# Substitutions in a nanobody against L-dopachrome isomerase

The target was L-dopachrome isomerase from Panagrolaimidae.

Target sequence: MPFVKLVTNVPEEKIPQDFNQKFNRLLADIFPGKSYEVFAIDVISNKRYTFGGTSEPSAMLKITAFHIFSPEKNVKYSKAICEFLFSTLQIPGTRILIEFIDIATCNVGFNSSTVQALIDEGNFTTSK

Starting nanobody, numbered sequentially along the chain: QVQLVESGGGVVQPGRSLRLSCAASGSISDIKIMGWYRQAPGKQRELVASIWISDGSTNYADSVKGRFTISRDNSKNTMYLQMNSLKPEDTAVYYCYAFAVGRRLIEEDDKFSYWGQGTQVTVSS

Predicted structure:
């Protein structure tokens, strides 16, 4: 169950109306075992956002998930995501910061429980 | 891997039209986005137009809206840029671009952006 938050100074009117769905599709394609339906995606256009003290196109991205992150994979995730954001929003990779936050399944609340508790009960049916 | 080959550049008078073509080969089923960028002397490369392979939705730079049309031929894996009402400021090298991600994935791929070698468009009286 990946949690995804993108904050950018790209104006709202320049972000495609279906950007969340297309970004969701990309992330489902690159994150192993995570299906399209398990993503929570928040995209925020904030004209006050700056990077290096300037308002040139830039973004901050936080991705919190379990079972997918490693040093080697994270390098490739970063490359694919930055090139996607370049091709869709014209944000250069040098102005994109990404947090990959690995979270234990016991620290993810879901369905009035935790993911770990549901796994232990045999009741976790969401694709990884 | 994806290979991109542009064609259709040339020298034309203002107000005339050109059509650029970009032929894609290789792992073309992995392509998610295709587009055209241009670079004039002394300027940075800029987006001209892009197209989403999944649904055909398009995006255009403000400077070309209403004059240029991006399209693709699904059966031939060829993308086109129809450039109408050309102006001297459209003079640039035009590059075909593709963003591609394979299903077997991130661990097997280390290149996601692909560029053609460029084709010159010159608009002059």
């Amino acid at each position: 169950m990946p949690f995804v938050k993108l904050v950018t100074n790209v104006p709202e009117e320049k972000i495609p109306q279906d950007f969340n769905q297309k970004f969701n599709r990309l992330l489902a394609d690159i994150f192993p075992g995570k299906s399209y339906e398990v993503f929570a995606i928040d995209v925020i256009s904030n004209k006050r956002y700056t990077f290096g003290g300037t308002s040139e196109p830039s973004a901050m991205l936080k991705i919190t998930a379990f079972h997918i992150f490693s040093p080697e994979k994270n390098v490739k995730y970063s490359k694919a995501i930055c090139e996607f954001l370049f091709s869709t929003l014209q944000i250069p990779g040098t102005r994109i910061l990404i947090e990959f936050i690995d979270i234990a399944t016991c620290n993810v609340g879901f369905n009035s429980s935790t993911v770990q508790a549901l796994i232990d009960e045999g009741n976790f049916t969401t694709s990884k | 891997q994806v290979q991109l080959v542009e064609s259709g550049g040339g020298v034309v008078q203002p107000g005339r039209s050109l059509r650029l073509s970009c032929a894609a080969s290789g792992s073309i089923s992995d392509i998610k986005i295709m587009g055209w960028y241009r670079q004039a002397p002394g300027k940075q490369r800029e987006l001209v137009a892009s197209i989403w392979i999944s649904d055909g939705s398009t995006n255009y730079a403000d400077s070309v809206k209403g004059r240029f049309t991006i399209s693709r031929d699904n059966s031939k894996n060829t993308m086109y840029l129809q450039m109408n009402s050309l102006k001297p400021e459209d003079t640039a090298v035009y590059y075909c671009y593709a963003f591609a991600v394979g299903r077997r994935l991130i661990e097997e791929d280390d290149k996601f952006s692909y560029w053609g070698q460029g084709t010159q468009v010159t608009v002059s009286s």

Every structure and outcome here reflects a computed picture of the interface, and none was measured at the bench.

## CDR1 and CDR2

Step 1 made p.Ile33Thr and p.Ser57Thr in the nanobody. Ile33 had rested against target Phe84, and Ser57 had hydrogen-bonded to target Lys22. The pair was predicted to be harmful, so the starting design remained the incumbent. Thr33 lay against target Ser87, while Thr57 only grazed target Asp18 and Lys22. Losing either the hydrophobic contact or the hydrogen bond could have been responsible.

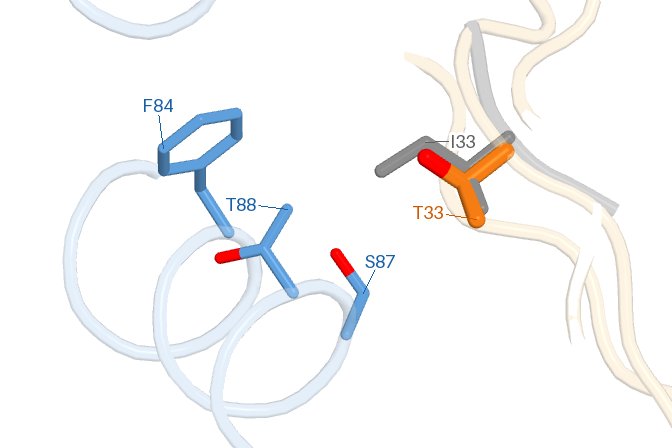
The p.Ile33Thr site with target Phe84, Ser87 and Thr88, showing the old side chain in gray, the new in orange and target residues in blue. Only one of the repeated predictions is pictured each time, with dashes for its possible hydrogen bonds; some don't hold up in repeat predictions, and the text doesn't count them.

Step 2 combined p.Ser57Lys, replacing the serine bonded to target Lys22, with p.Asp109Gly in CDR3, where the aspartate had brushed target Lys76. This was predicted to be helpful, and both substitutions entered the incumbent. Lys57 formed a salt bridge with target Asp18, despite sitting near the like-charged Lys22, and Gly109 remained marginal. The bridge was a plausible cause, although a more flexible CDR3 may also have contributed.

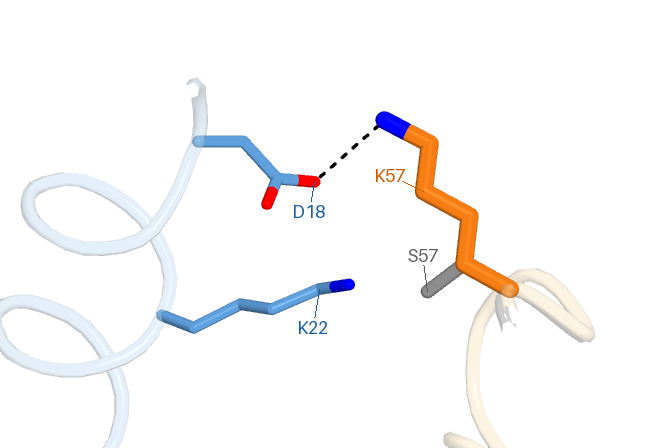
The p.Ser57Lys substitution beside target Asp18 and Lys22.

## CDR3 and CDR2 along the target's helices

Step 3 introduced p.Gly109Leu and p.Phe112Trp. Gly109 had hardly reached target Lys76, whereas Phe112 had lain across target Lys79, Ala80 and Glu83. The change was predicted to be very harmful and was dropped. Trp112 kept those partners and added Lys76, and both new residues made backbone hydrogen bonds. However, binder Asp62, Ile33 and Tyr97 lost contacts with target Lys14, Ser87 and Phe86, respectively. The extra bulk may have shifted the whole nanobody, gaining local contacts at the expense of distant ones.

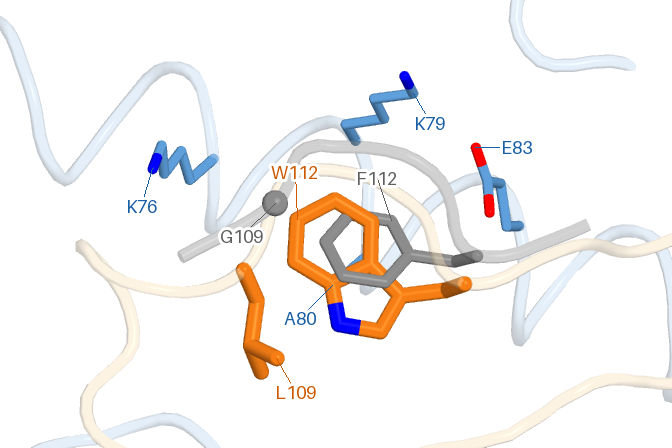
The p.Phe112Trp and p.Gly109Leu sites with target Lys76, Lys79, Ala80 and Glu83.

Step 4 brought p.Trp52Leu, p.Arg103Pro and p.Ile106Asn. In CDR2, Trp52 had covered target Lys22, Phe84 and Thr88. In CDR3, Arg103 had bonded to the backbone of target Phe31, and Ile106 had contacted target Ile30 and Lys76. The trio was predicted to be severely harmful, and the incumbent stood. The nanobody could no longer be placed reliably, so lost hydrophobic surface and a proline-constrained loop were only candidate explanations.

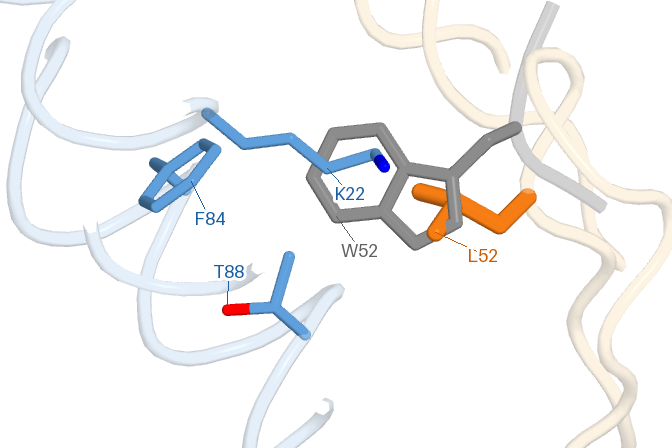
The p.Trp52Leu site with target Lys22, Phe84 and Thr88.

In step 5, p.Asp55Lys reversed a CDR2 charge that had paired with target Lys22 while lying near target Asp18. Predicted to be very harmful, it was discarded. No dependable binding arrangement emerged. Probably the substitution broke the salt bridge and crowded positive charge around target Lys22, with binder Lys57 already nearby.

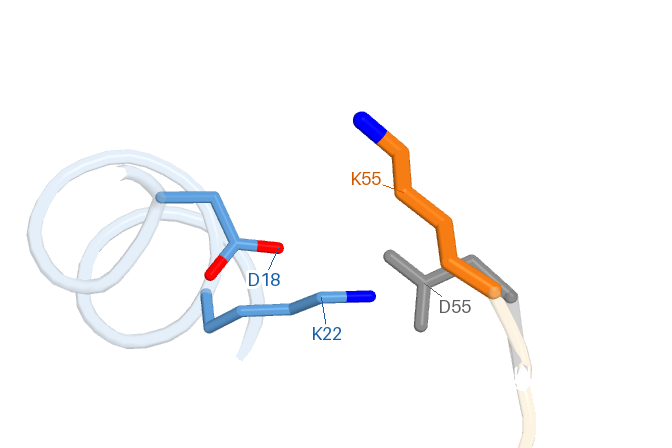
The p.Asp55Lys substitution beside target Asp18 and Lys22.

## CDR3 around target Ala80 and Glu83

Step 6, p.Phe112Tyr, added a hydroxyl to the ring lying on target Lys79, Ala80 and Glu83. It was predicted to be harmful and was not kept. The ring retained its partners, but binder Ile106 lost its backbone hydrogen bond to target Lys76. A longer side chain may have nudged the loop, consistent with the earlier tryptophan variant.

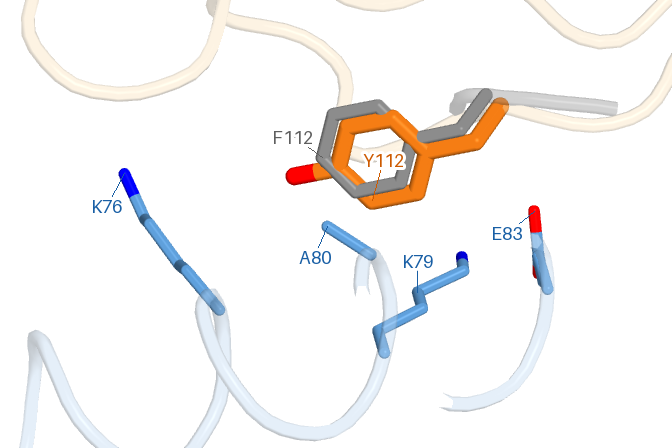
The p.Phe112Tyr site with target Lys76, Lys79, Ala80 and Glu83.

Step 7 grouped p.Phe99Trp, p.Ile106Asp and p.Asp110Trp. Phe99 had nestled among target Leu26, Glu83, Phe84 and Ser87, Ile106 had met target Ile30 and Lys76, and Asp110 had made a backbone hydrogen bond to target Lys79. Together they were predicted to be highly harmful, leaving the incumbent in place. The modelled complex was too uncertain to interpret. Oversized rings or a charge beside hydrophobic Ile30 could each have interfered.

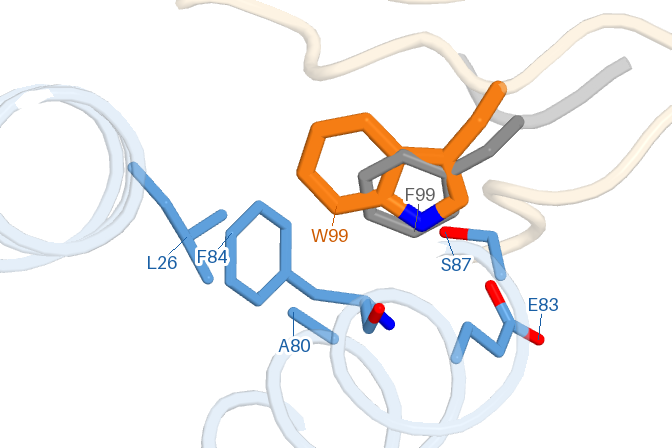
The p.Phe99Trp site among target Leu26, Ala80, Glu83, Phe84 and Ser87.

Step 8 paired p.Arg103Tyr with p.Ser113Phe. Arg103 had bonded to the backbone of target Phe31, and Ser113 had held target Glu83 through backbone and side-chain hydrogen bonds. This pair was predicted to be very harmful and was set aside. No trustworthy placement resulted, perhaps because two polar contacts had given way to bulky rings.

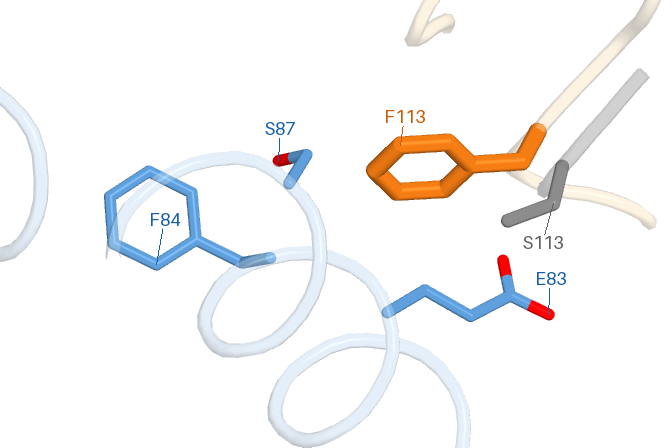
The p.Ser113Phe site with target Glu83, Phe84 and Ser87.

Step 9 tried p.Phe99Tyr, at the ring touching target Leu26, Glu83, Phe84 and Ser87, with p.Ile106Val, beside target Ile30 and Lys76. These were predicted to be harmless but no improvement, so the incumbent stayed. Tyr99 bonded to the backbone of target Ala80 but left Ser87, and Val106 traded Ile30 for target Lys73. Gains and losses may have cancelled.

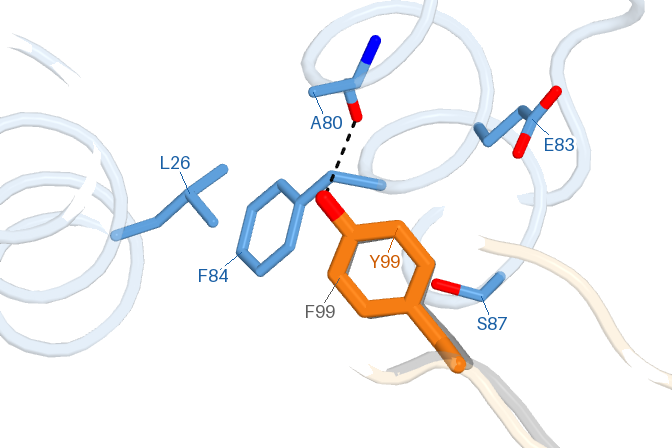
The p.Phe99Tyr site among target Leu26, Ala80, Glu83, Phe84 and Ser87.

In step 10, p.Ser113Gly removed the serine that had hydrogen-bonded to target Glu83. It was predicted to be helpful and was carried forward. Gly113 only skimmed Glu83, but binder Tyr97 now bonded to that glutamate, and binder Glu107 gained a backbone hydrogen bond to target Lys76. Glycine probably gave CDR3 room to settle, which could outweigh the serine's own bonds.

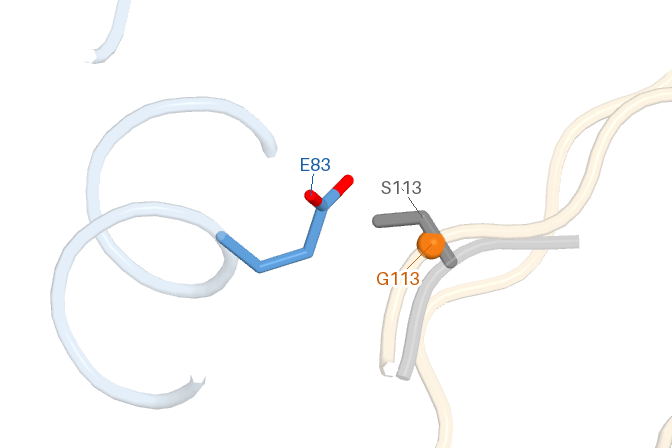
The p.Ser113Gly substitution beside target Glu83.

Step 11 combined p.Phe99Tyr with p.Asp110Asn. Phe99 still sat among target Leu26, Glu83, Phe84 and Ser87, and Asp110 now just brushed target Lys79. The combination was predicted to be strongly harmful and was dropped. Tyr99 kept those partners and bonded to the backbone of target Ala80, while Asn110 made no lasting contact. These contacts did not explain so large a decline.

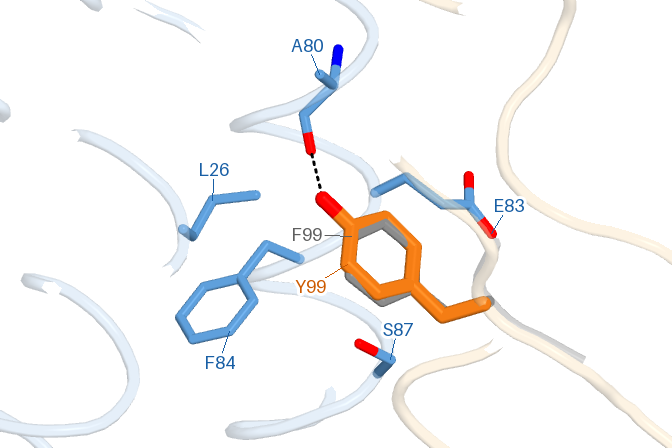
The p.Phe99Tyr substitution with target Leu26, Ala80, Glu83, Phe84 and Ser87.

Step 12 joined p.Ile33Thr to p.Gly113Lys. By then Ile33 only grazed target Ser87 and Thr88, as Gly113 did target Glu83. The pair was predicted to be severely harmful, and neither was retained. With no reliable complex, there was no evidence of a lysine bridge to Glu83. Crowding at binder position 113 was possible, although the threonine had also appeared in an unfavorable pair before.

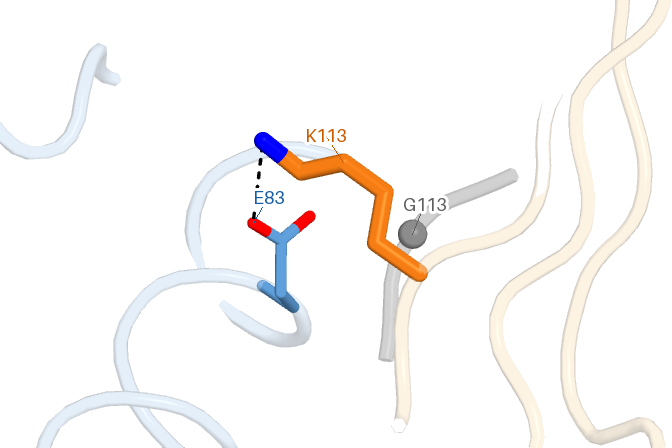
The p.Gly113Lys substitution beside target Glu83.

## The middle and base of CDR3

Step 13 made p.Gly102Ser, p.Asp110Gly and p.Phe112His. Gly102 had lacked a consistent partner, Asp110 had skimmed target Lys79, and Phe112 had covered target Lys79, Ala80 and Glu83. The set was predicted to be helpful, and all three joined the incumbent. Contacts at these positions were unchanged. Elsewhere, binder Arg103 bonded to the backbones of target Asp29 and Ile30, and binder Gly109 gained a backbone bond to Lys79, though binder Ile106 left target Lys76. The loop seemed to have reseated, with no single substitution identifiable as the cause.

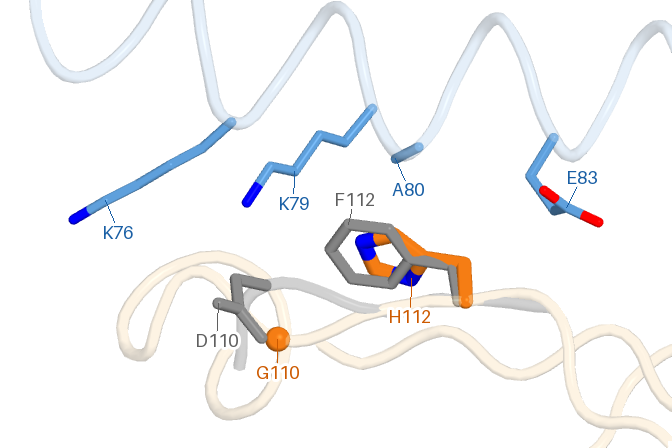
The p.Phe112His and p.Asp110Gly sites with target Lys76, Lys79, Ala80 and Glu83.

Step 14 coupled p.Ile106Gly, removing the side chain on target Ile30, with p.Gly113Arg, at the fringe of target Glu83. Predicted to be harmful, the pair was not adopted. Arg113 formed a salt bridge with Glu83 and touched target Phe86, while binder Leu105 took over at Ile30. However, binder Tyr97 lost its bond to Glu83, and binder Arg103 exchanged its bonds to the target backbone for a salt bridge with target Asp29. The new charge pairs apparently did not repay what was displaced.

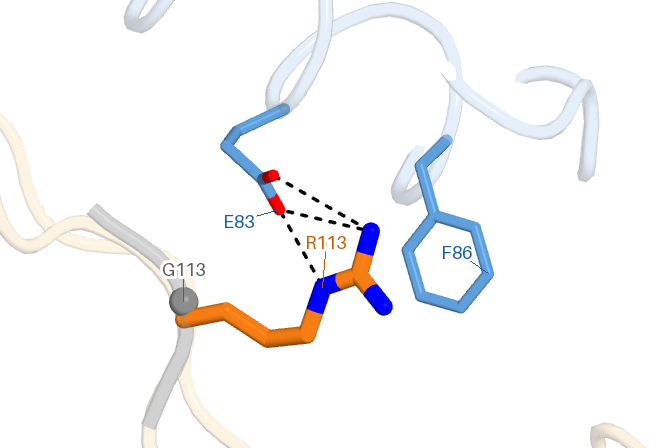
The p.Gly113Arg site with target Glu83 and Phe86.

Step 15 comprised p.Tyr97Trp, p.Gly109Ser and p.Gly110Asp. Tyr97 had engaged target Glu83, Phe86 and Ser87, while Gly109 had bonded to target Lys79 and Gly110 had brushed it. The change was predicted to be harmful, so the incumbent held. Trp97 kept the Glu83 bond and Ser87 but lost Phe86, Ser109 disengaged, and Asp110 stayed marginal. Those losses may have outweighed a new salt bridge from binder Glu107 to target Lys76.

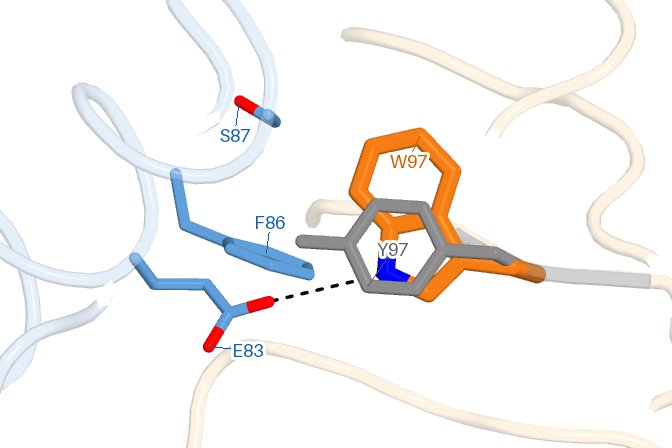
The p.Tyr97Trp site with target Glu83, Phe86 and Ser87.

Step 16 applied p.Val101Thr and p.Ile106Leu to residues resting on target Leu26 and Ile30, respectively. The pair was predicted to be harmless, roughly matching the incumbent without replacing it. Thr101 only grazed those residues, whereas Leu106 kept Ile30 and reached target Lys76 and Tyr77. Binder Arg103 lost its bond to Ile30. Broader packing at one site plausibly offset the losses.

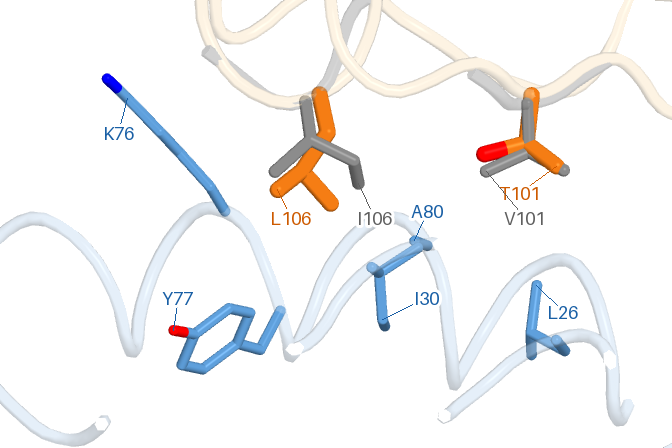
The p.Ile106Leu and p.Val101Thr sites with target Leu26, Ile30, Lys76 and Tyr77.

## The whole interface

The best design came from step 13 and carried p.Ser57Lys, p.Gly102Ser, p.Asp109Gly, p.Asp110Gly, p.Phe112His and p.Ser113Gly. It was predicted to be far better than the start, with a confidently modelled interface.

Final sequence: QVQLVESGGGVVQPGRSLRLSCAASGSISDIKIMGWYRQAPGKQRELVASIWISDGKTNYADSVKGRFTISRDNSKNTMYLQMNSLKPEDTAVYYCYAFAVSRRLIEEGGKHGYWGQGTQVTVSS

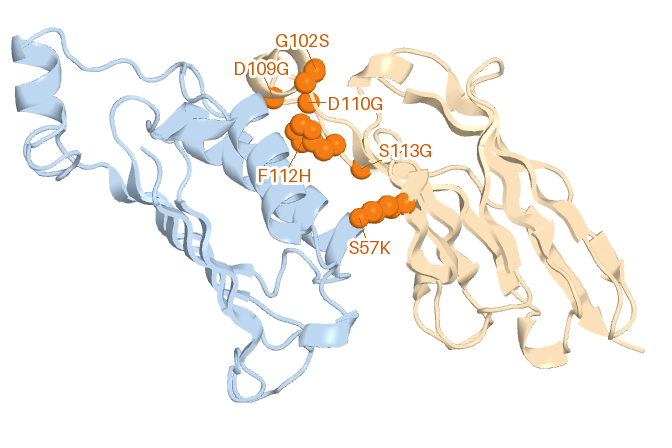
The final complex, with the target pale blue, the binder pale orange and side chains that differ from the start as orange spheres.

The predictions favored aromatic coverage of the target helix spanning Lys79 to Thr88, supplied by binder Trp52, Tyr97, Phe99 and His112. Hydrophobic binder Val101 and Ile106 met target Leu26 and Ile30, and binder Arg103 bonded to the neighboring target backbone. In CDR2, acidic Asp55 and basic Lys57 complemented target Lys22 and Asp18. Framework Tyr37, Trp115, Leu47 and Asp62 also made contacts but were never varied.

The predictions also favored glycine at binder position 113 and, with less direct support, at 109 and 110. They disfavored lysine at 55 and rings larger than phenylalanine at 112. Bulk at 113, tryptophan at 97 or 99, leucine at 52 and polar residues at 106 looked risky too, though each appeared only alongside other substitutions. An added contact was a poor guide unless the rest of the modelled interface stayed seated.